Designing an antibody Fv against a bacteriocin immunity protein

The target, a bacteriocin immunity protein from Lewinellaceae: MSINEILQAQFLEVVENQLRMDDPAETRLTLERLEQAGYSRQDSKKMISACVAVAIADTLSSNEPFDEARYIKNLNRLPDLPE

The starting Fv (chains numbered sequentially, with H: for heavy, L: for light and no prefix for target residues): VH: QVQLVQSGAEVKKPGASVKVSCKASGFTFTDYRIHWVRQAPGQRLEWMGWIRPSSGKTIYDAKFQGRVTITRDTSASTAYMELSSLRSEDTAVYYCARSNNYILIFQVWGQGTLVTVSS VL: DIVMTQSPDSLAVSLGERATINCKSSQSFSPDDGESISVAWYQQKPGQPPKLLIYWNVFRYSGVPDRFSGSGSGTDFTLTISSLQAEDVAVYYCKQNSVSNTFGGGTKVEIK

Structure prediction before any mutation:
Amino acid sequence: MSINEILQAQFLEVVENQLRMDDPAETRLTLERLEQAGYSRQDSKKMISACVAVAIADTLSSNEPFDEARYIKNLNRLPDLPE
Amino acid sequence: QVQLVQSGAEVKKPGASVKVSCKASGFTFTDYRIHWVRQAPGQRLEWMGWIRPSSGKTIYDAKFQGRVTITRDTSASTAYMELSSLRSEDTAVYYCARSNNYILIFQVWGQGTLVTVSS
Amino acid sequence: DIVMTQSPDSLAVSLGERATINCKSSQSFSPDDGESISVAWYQQKPGQPPKLLIYWNVFRYSGVPDRFSGSGSGTDFTLTISSLQAEDVAVYYCKQNSVSNTFGGGTKVEIK
Repeated sequence: MSINEILQAQFLEVVENQLRMDDPAETRLTLERLEQAGYSRQDSKKMISACVAVAIADTLSSNEPFDEARYIKNLNRLPDLPE
Repeated sequence: QVQLVQSGAEVKKPGASVKVSCKASGFTFTDYRIHWVRQAPGQRLEWMGWIRPSSGKTIYDAKFQGRVTITRDTSASTAYMELSSLRSEDTAVYYCARSNNYILIFQVWGQGTLVTVSS
Repeated sequence: DIVMTQSPDSLAVSLGERATINCKSSQSFSPDDGESISVAWYQQKPGQPPKLLIYWNVFRYSGVPDRFSGSGSGTDFTLTISSLQAEDVAVYYCKQNSVSNTFGGGTKVEIK
């Protein structure tokens, strides 16, 4: 498994944990919105995981927090690419 | 310096409650999640629950549901764990630990607080 | 609930030799029958809190010596110390990074 495949799997795990915790609620609401717009559950989770990737600082071991405001902003932009 | 500093050791009788504090410094308290983890002598680490300091939202492990209460005071950058109806098997070192929100990796740990429950 | 099982319970290794610690989860965790269990590895010395070594199976945390490495996928994970040093005497724990935050039972590493 390549480093990129490992990272993708971990970003998806973050999405799964958010859904299980219902925290933040915006992740569930975005998943529901994308599914209603016709995207599969799998593709919707993948798009959300790209927002996770952007919200995490480049150095995942750093002392930087998860960027909540950026995450929620990018969720609202989906299916447009996160910024 | 990023750190978590816990309150001192406690000796309690069965049936009592204990409240352990965990003061954060060197980082923005409301940007992270605080977990509580205990370790009985010679036993594995047991996760008890977490609090999101920004909202006060908590989740507890089922084993502790009903006996544990995790709170925080954002103005003091301090989290608290209260465990009620103490029994001898609650004798343990209690740790607080910090993670990023949604990334459940415990990067920073408090020094631990020994709670001894004996008659 | 996911159970994390470590082996061996204890391990004696000569200085400069390789130490290998295994961790197995009771099940794969994925909504699509994948194997997206991520683990972290912690070191704990007597009287000290745990210290993070490896996160997301393979990534060394900042300041951790490169003799520590993690590997594995699916349900089977490994922590390797390529050349054991005296300061590496400790108990090592794996932890799965789901909402249950389950720790393994620990592996005590000693010098032979």

All structures here, and all gains, losses and unchanged outcomes, are computed rather than measured.

1. What are H:Y102W, H:I103L and L:S38A together likely to do to binding? Result: Likely diminish it. In the starting design, our first template, H:Y102 lies against Q18, D23, P24 and F66 and hydrogen-bonds to E68, H:I103 touches I56, and L:S38 hydrogen-bonds to Q10 and E13. The variant cannot be placed reliably on the target, so the loss of the hydroxyl groups is only a possible cause. The template stays.

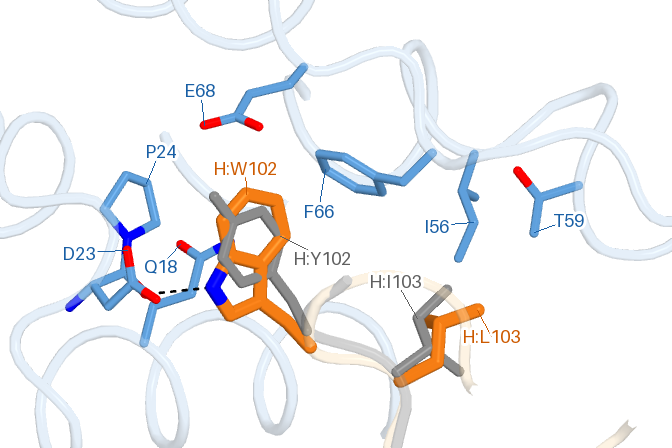
H:Y102W and H:I103L near Q18, I56, F66 and E68, with old side chains gray, new ones orange and target residues blue. Throughout, dashed lines are the polar contacts of just the one model drawn; the text counts only contacts that most of the models share.

2. What is the net effect of altering the template with H:D31S and H:Q107E? Result: A predicted net gain in binding. H:S31 keeps the contact with P65, while H:E107 gives up a faint brush with L60, S61 and S62. H:N100 gains contact with P65 and hydrogen bonds to the E64 and F66 backbone, so the benefit may be indirect. Both replacements enter the template.

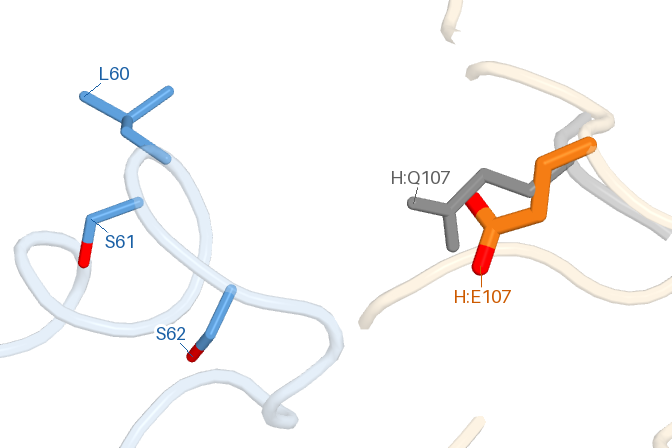
H:Q107E beside target L60, S61 and S62.

3. Would L:V99P be a gain or a loss for binding? Result: A predicted gain. In the template, this CDR-L3 valine touches M21; proline reaches both R20 and M21. Its ring may steady the loop while offering a nonpolar surface to the target helix. The proline is carried forward.

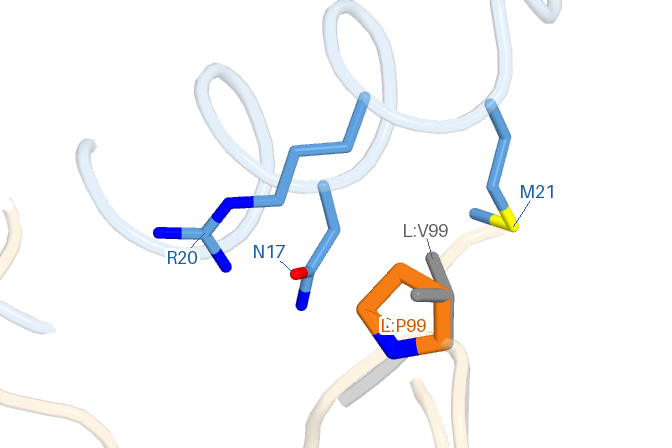
L:V99P with target N17, R20 and M21.

4. Should I prioritize L:N97G when choosing which binders to make? Result: No; predicted binding falls sharply. The backbone of L:N97 hydrogen-bonds to N17, whereas glycine holds no lasting contact. Glycine has the same backbone atoms, so its flexibility may be letting CDR-L3 slip. The bonds from H:R98 to N63 and L:S38 to Q10 also disappear.

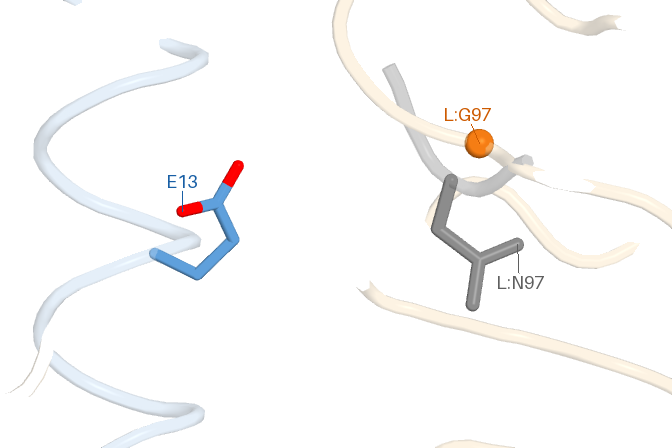
L:N97G with target E13.

5. What are H:S31Y and H:Y102K likely to do to binding? Result: Likely diminish it greatly. The template's H:S31 touches P65, and H:Y102 sits among Q18, P24, F66 and E68. No dependable model of the new complex emerges. A flexible, charged lysine plausibly fills the ring's place poorly, though either replacement could contribute.

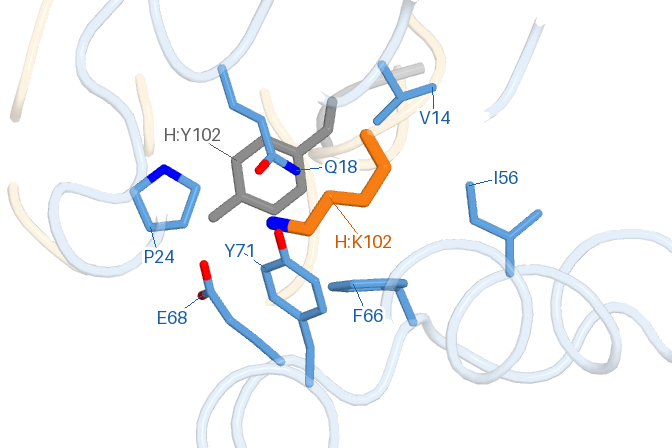
H:Y102K among target Q18, P24, F66 and E68.

6. What is the net effect of H:S31M with L:N97K? Result: A large net loss in predicted binding. Long side chains replace the serine at P65 and the asparagine whose backbone bonds to N17. The variant's position on the target is too uncertain for contacts to explain the loss.

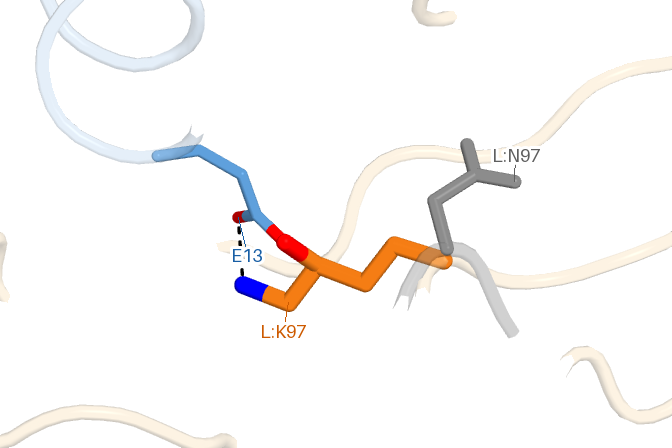
L:N97K with target E13.

7. Would H:Y32H with L:I37P be a gain or a loss? Result: A loss in modelled binding. H:Y32 rests on P65 and hydrogen-bonds to the N63 backbone; histidine does neither, perhaps because it is shorter. L:P37 only grazes E13, as isoleucine does, although proline could also reshape CDR-L1.

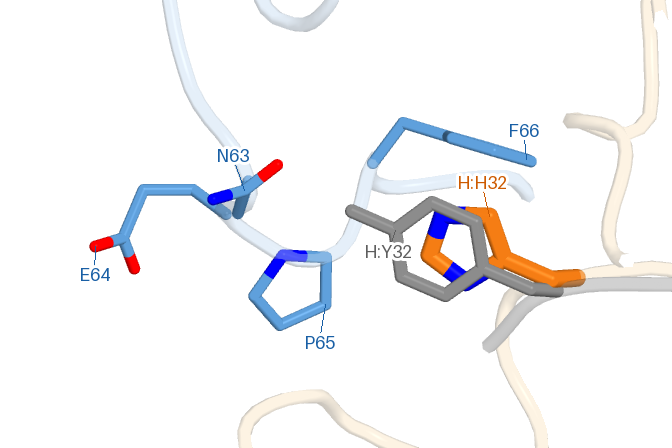
H:Y32H beside target N63, E64, P65 and F66.

8. Should I prioritize the design with H:R98S and L:D33N? Result: No; computed binding falls. Serine loses the arginine's hydrogen bond to N63. L:D33N removes a negative charge near E16 and leaves only a glancing contact with R20. Easing that repulsion should help in principle, but any benefit appears to be outweighed.

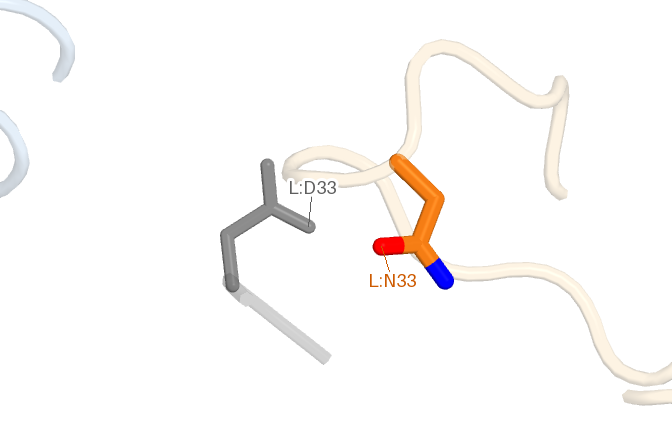
L:D33N, with the old binder laid onto the new pose and no target residue near enough to draw.

9. What are H:S31N and H:R98Y likely to do to binding? Result: Likely diminish it. H:N31 leaves P65 and just brushes F66, while H:Y98 loses the bond to N63. H:Y32 also lets go of N63 and P65, which suggests a looser hold on this target loop.

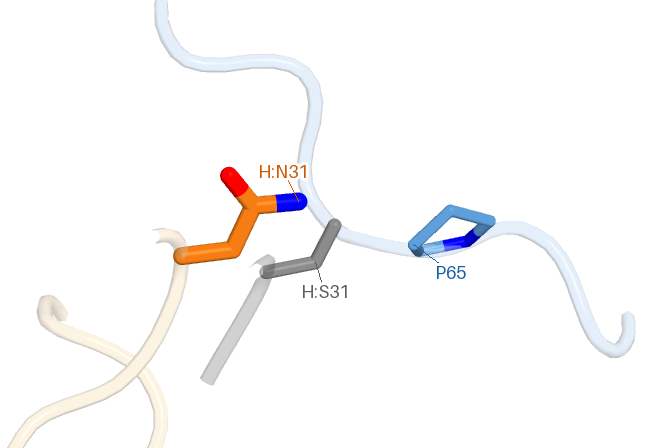
H:S31N beside target P65.

10. What is the net effect of H:S31Y with H:N101T? Result: A predicted net loss in binding. Tyrosine still touches P65, but H:T101 trades the asparagine's hydrogen bond to E68 for contact with F66. The missing bond may matter, as may the added bulk in CDR-H1.

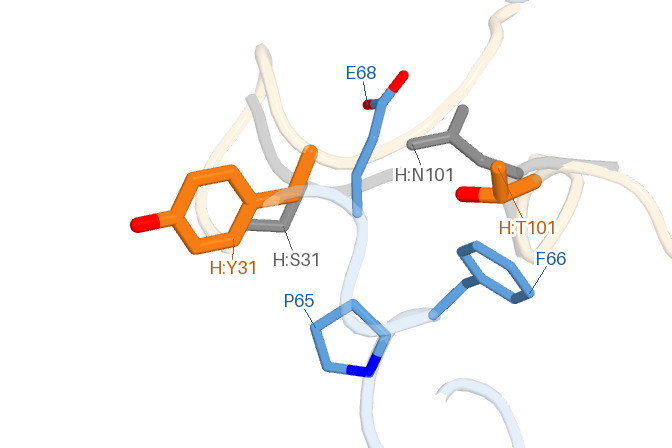
H:N101T and H:S31Y with target P65, F66 and E68.

11. Would H:R52K be a gain or a loss? Result: Neither one; predicted binding is about the same. Lysine in CDR-H2 keeps the arginine's salt bridges to D23 and E68, suggesting that either positive side chain serves. The template retains arginine.

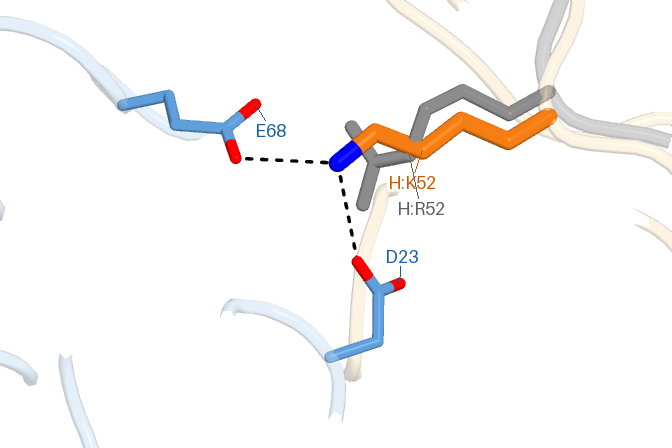
H:R52K with target D23 and E68.

12. Should I prioritize H:Y32N with L:I37F? Result: No; expected binding falls steeply. L:F37 meets E13, N17 and R20, where isoleucine hardly reaches E13. However, H:N32 loses the tyrosine's contacts with N63 and P65, and H:N100 loses its hold on P65 and the F66 backbone. New contacts on the helix apparently do not compensate.

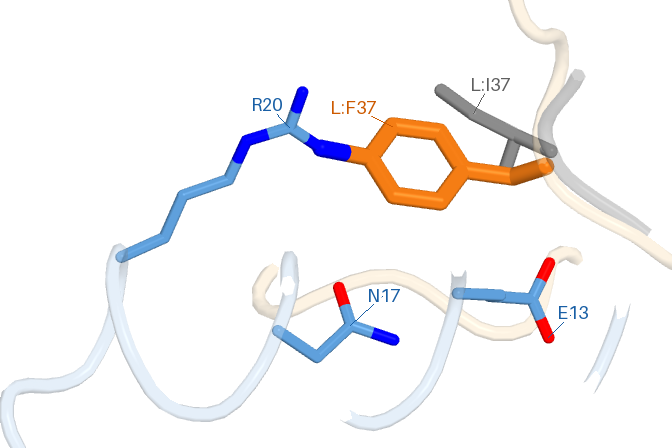
L:I37F with target E13, N17 and R20.

13. What are H:R33F, H:R52K and H:N100T likely to do to binding? Result: Likely enhance it. H:F33 exchanges a salt bridge to D23 for contact with M21, while H:K52 still pairs with D23 and E68. H:T100 keeps T59 but gives up P65 and the bonds to the E64 and F66 backbone. Covering the nonpolar methionine may repay these losses, but that replacement is not tested alone. All three join the template.

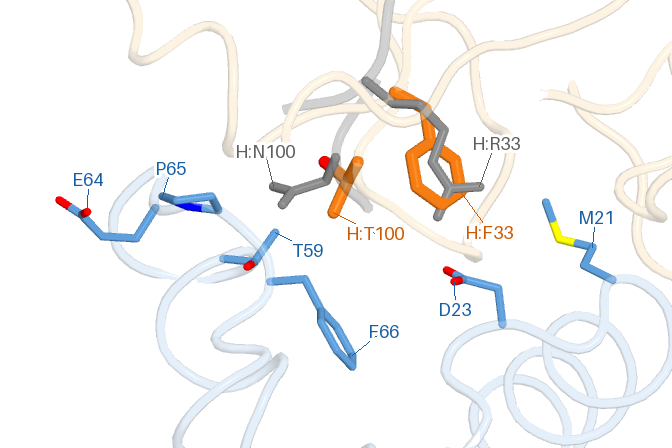
H:N100T and H:R33F with target M21, D23, T59 and P65.

14. What is the net effect of H:Y32D, H:I103V and L:D33A? Result: A large net loss in computed binding. H:D32 loses P65, the smaller H:V103 touches V14 instead of I56, and L:A33 sheds the charge near E16 and only skims Q42. The whole binder shifts and H:Y102 loses its bond to E68, making the cause hard to assign.

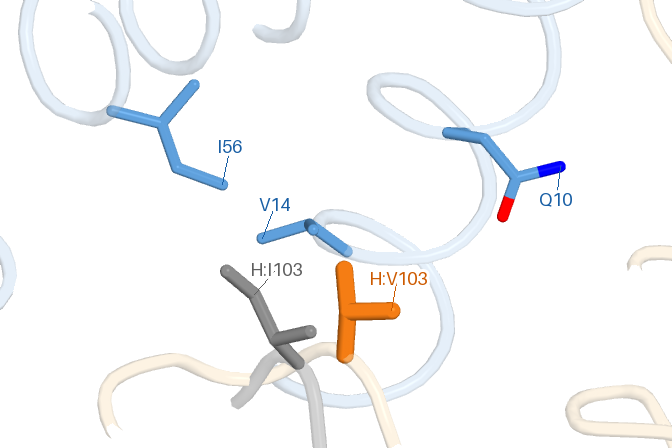
H:I103V with target Q10, V14 and I56.

15. Would H:T100Y with L:S98R be a gain or a loss? Result: A gain in predicted binding. Tyrosine lies against T59, as threonine does. L:S98 faintly touches N17 and R20; arginine faintly touches E13, E16 and N17, where its charge may suit the glutamates. Meanwhile, H:N101 gains a hydrogen bond to E68 and H:Y102 settles against that residue, so the effect may be partly indirect. Both replacements are kept.

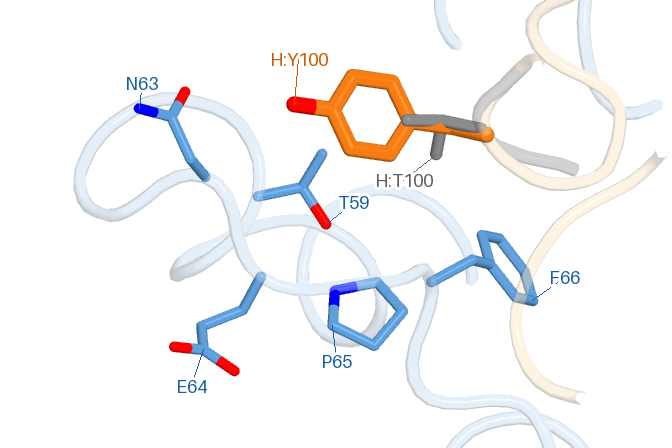
H:T100Y with target T59, N63, P65 and F66.

16. Should I prioritize H:I59F with L:S38R? Result: No; modelled binding drops a long way. H:F59 loses the isoleucine's contact with M21. L:R38 touches A9 and forms a salt bridge with E13, but forfeits the serine's hydrogen bonds to Q10 and E13, and L:W56 leaves I56. Either new side chain may be too bulky for its site.

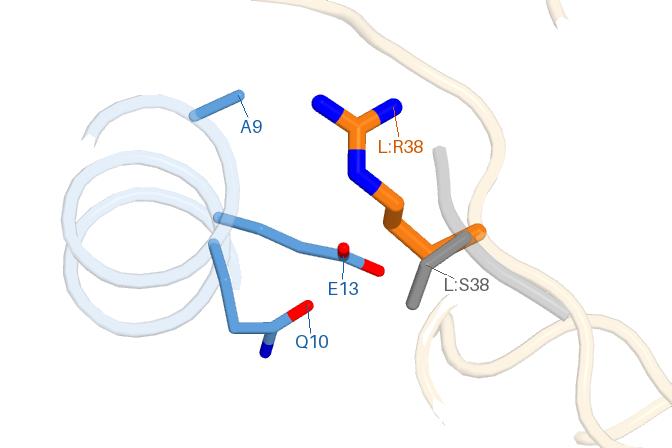
L:S38R with target A9, Q10 and E13.

17. What are H:I103H and L:I37K likely to do to binding? Result: Likely diminish it. Histidine keeps I56 and adds V14, while lysine, like isoleucine, scarcely meets E13. H:N101 and H:Y102 both lose their hydrogen bonds to E68. A polar ring in this nonpolar spot may unsettle its CDR-H3 neighbours.

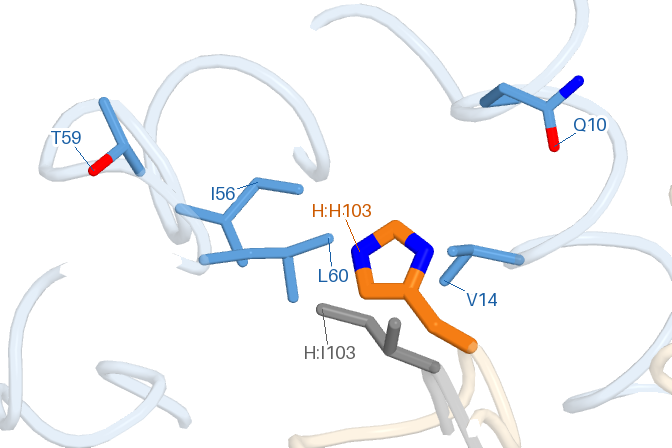
H:I103H with target V14, I56, T59 and L60.

The best overall is design 15, predicted to bind far better than the start, with a confidently modelled interface. It carries H:D31S, H:R33F, H:R52K, H:N100Y, H:Q107E, L:S98R and L:V99P.

Its sequence: VH: QVQLVQSGAEVKKPGASVKVSCKASGFTFTSYFIHWVRQAPGQRLEWMGWIKPSSGKTIYDAKFQGRVTITRDTSASTAYMELSSLRSEDTAVYYCARSYNYILIFEVWGQGTLVTVSS VL: DIVMTQSPDSLAVSLGERATINCKSSQSFSPDDGESISVAWYQQKPGQPPKLLIYWNVFRYSGVPDRFSGSGSGTDFTLTISSLQAEDVAVYYCKQNRPSNTFGGGTKVEIK

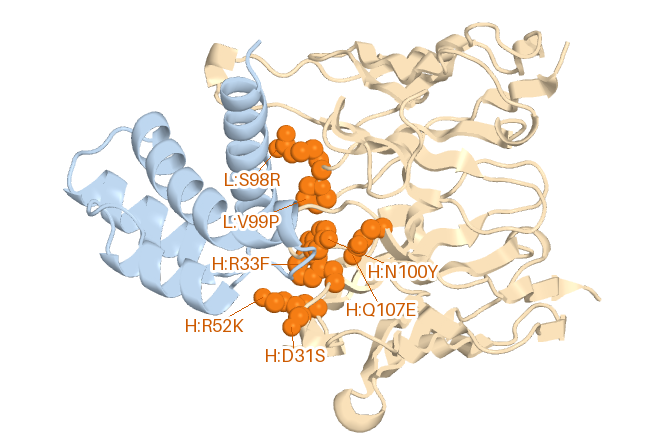
The final complex, with the target pale blue, the binder pale orange and side chains that differ from the start as orange spheres.

What does this target want from a binder? The predictions favor a CDR-H3 built around H:Y102, whose ring lies among Q18, P24 and F66. It and H:N101 hydrogen-bond to E68, flanked by H:Y100 against T59 and nonpolar H:I103 against I56. Acidic D23 and E68 suit a positive partner, either H:R52 or H:K52. M21 suits a nonpolar surround of H:F33, H:W50, H:I59, H:L104 and L:P99; that proline is the only replacement to bring a predicted gain alone.

Around this core, the predictions favor small H:S31 and aromatic H:Y32 at P65, small polar L:S38 at Q10 and E13, and L:N97 with its backbone bonded to N17. Aromatic L:Y55, L:W56 and L:F59 cover the patch formed by I6, L7, I56 and L60, although alternatives are untested.

The clearest thing to avoid is glycine in place of L:N97. The predictions also disfavor designs that replace H:Y32, H:R98, H:Y102, H:I103 or L:S38, with the caution that these positions change only alongside others. They favor preserving the existing aromatic contacts and the hydrogen bonds to Q10, E13, N17 and E68 over simply adding bulk or a new salt bridge.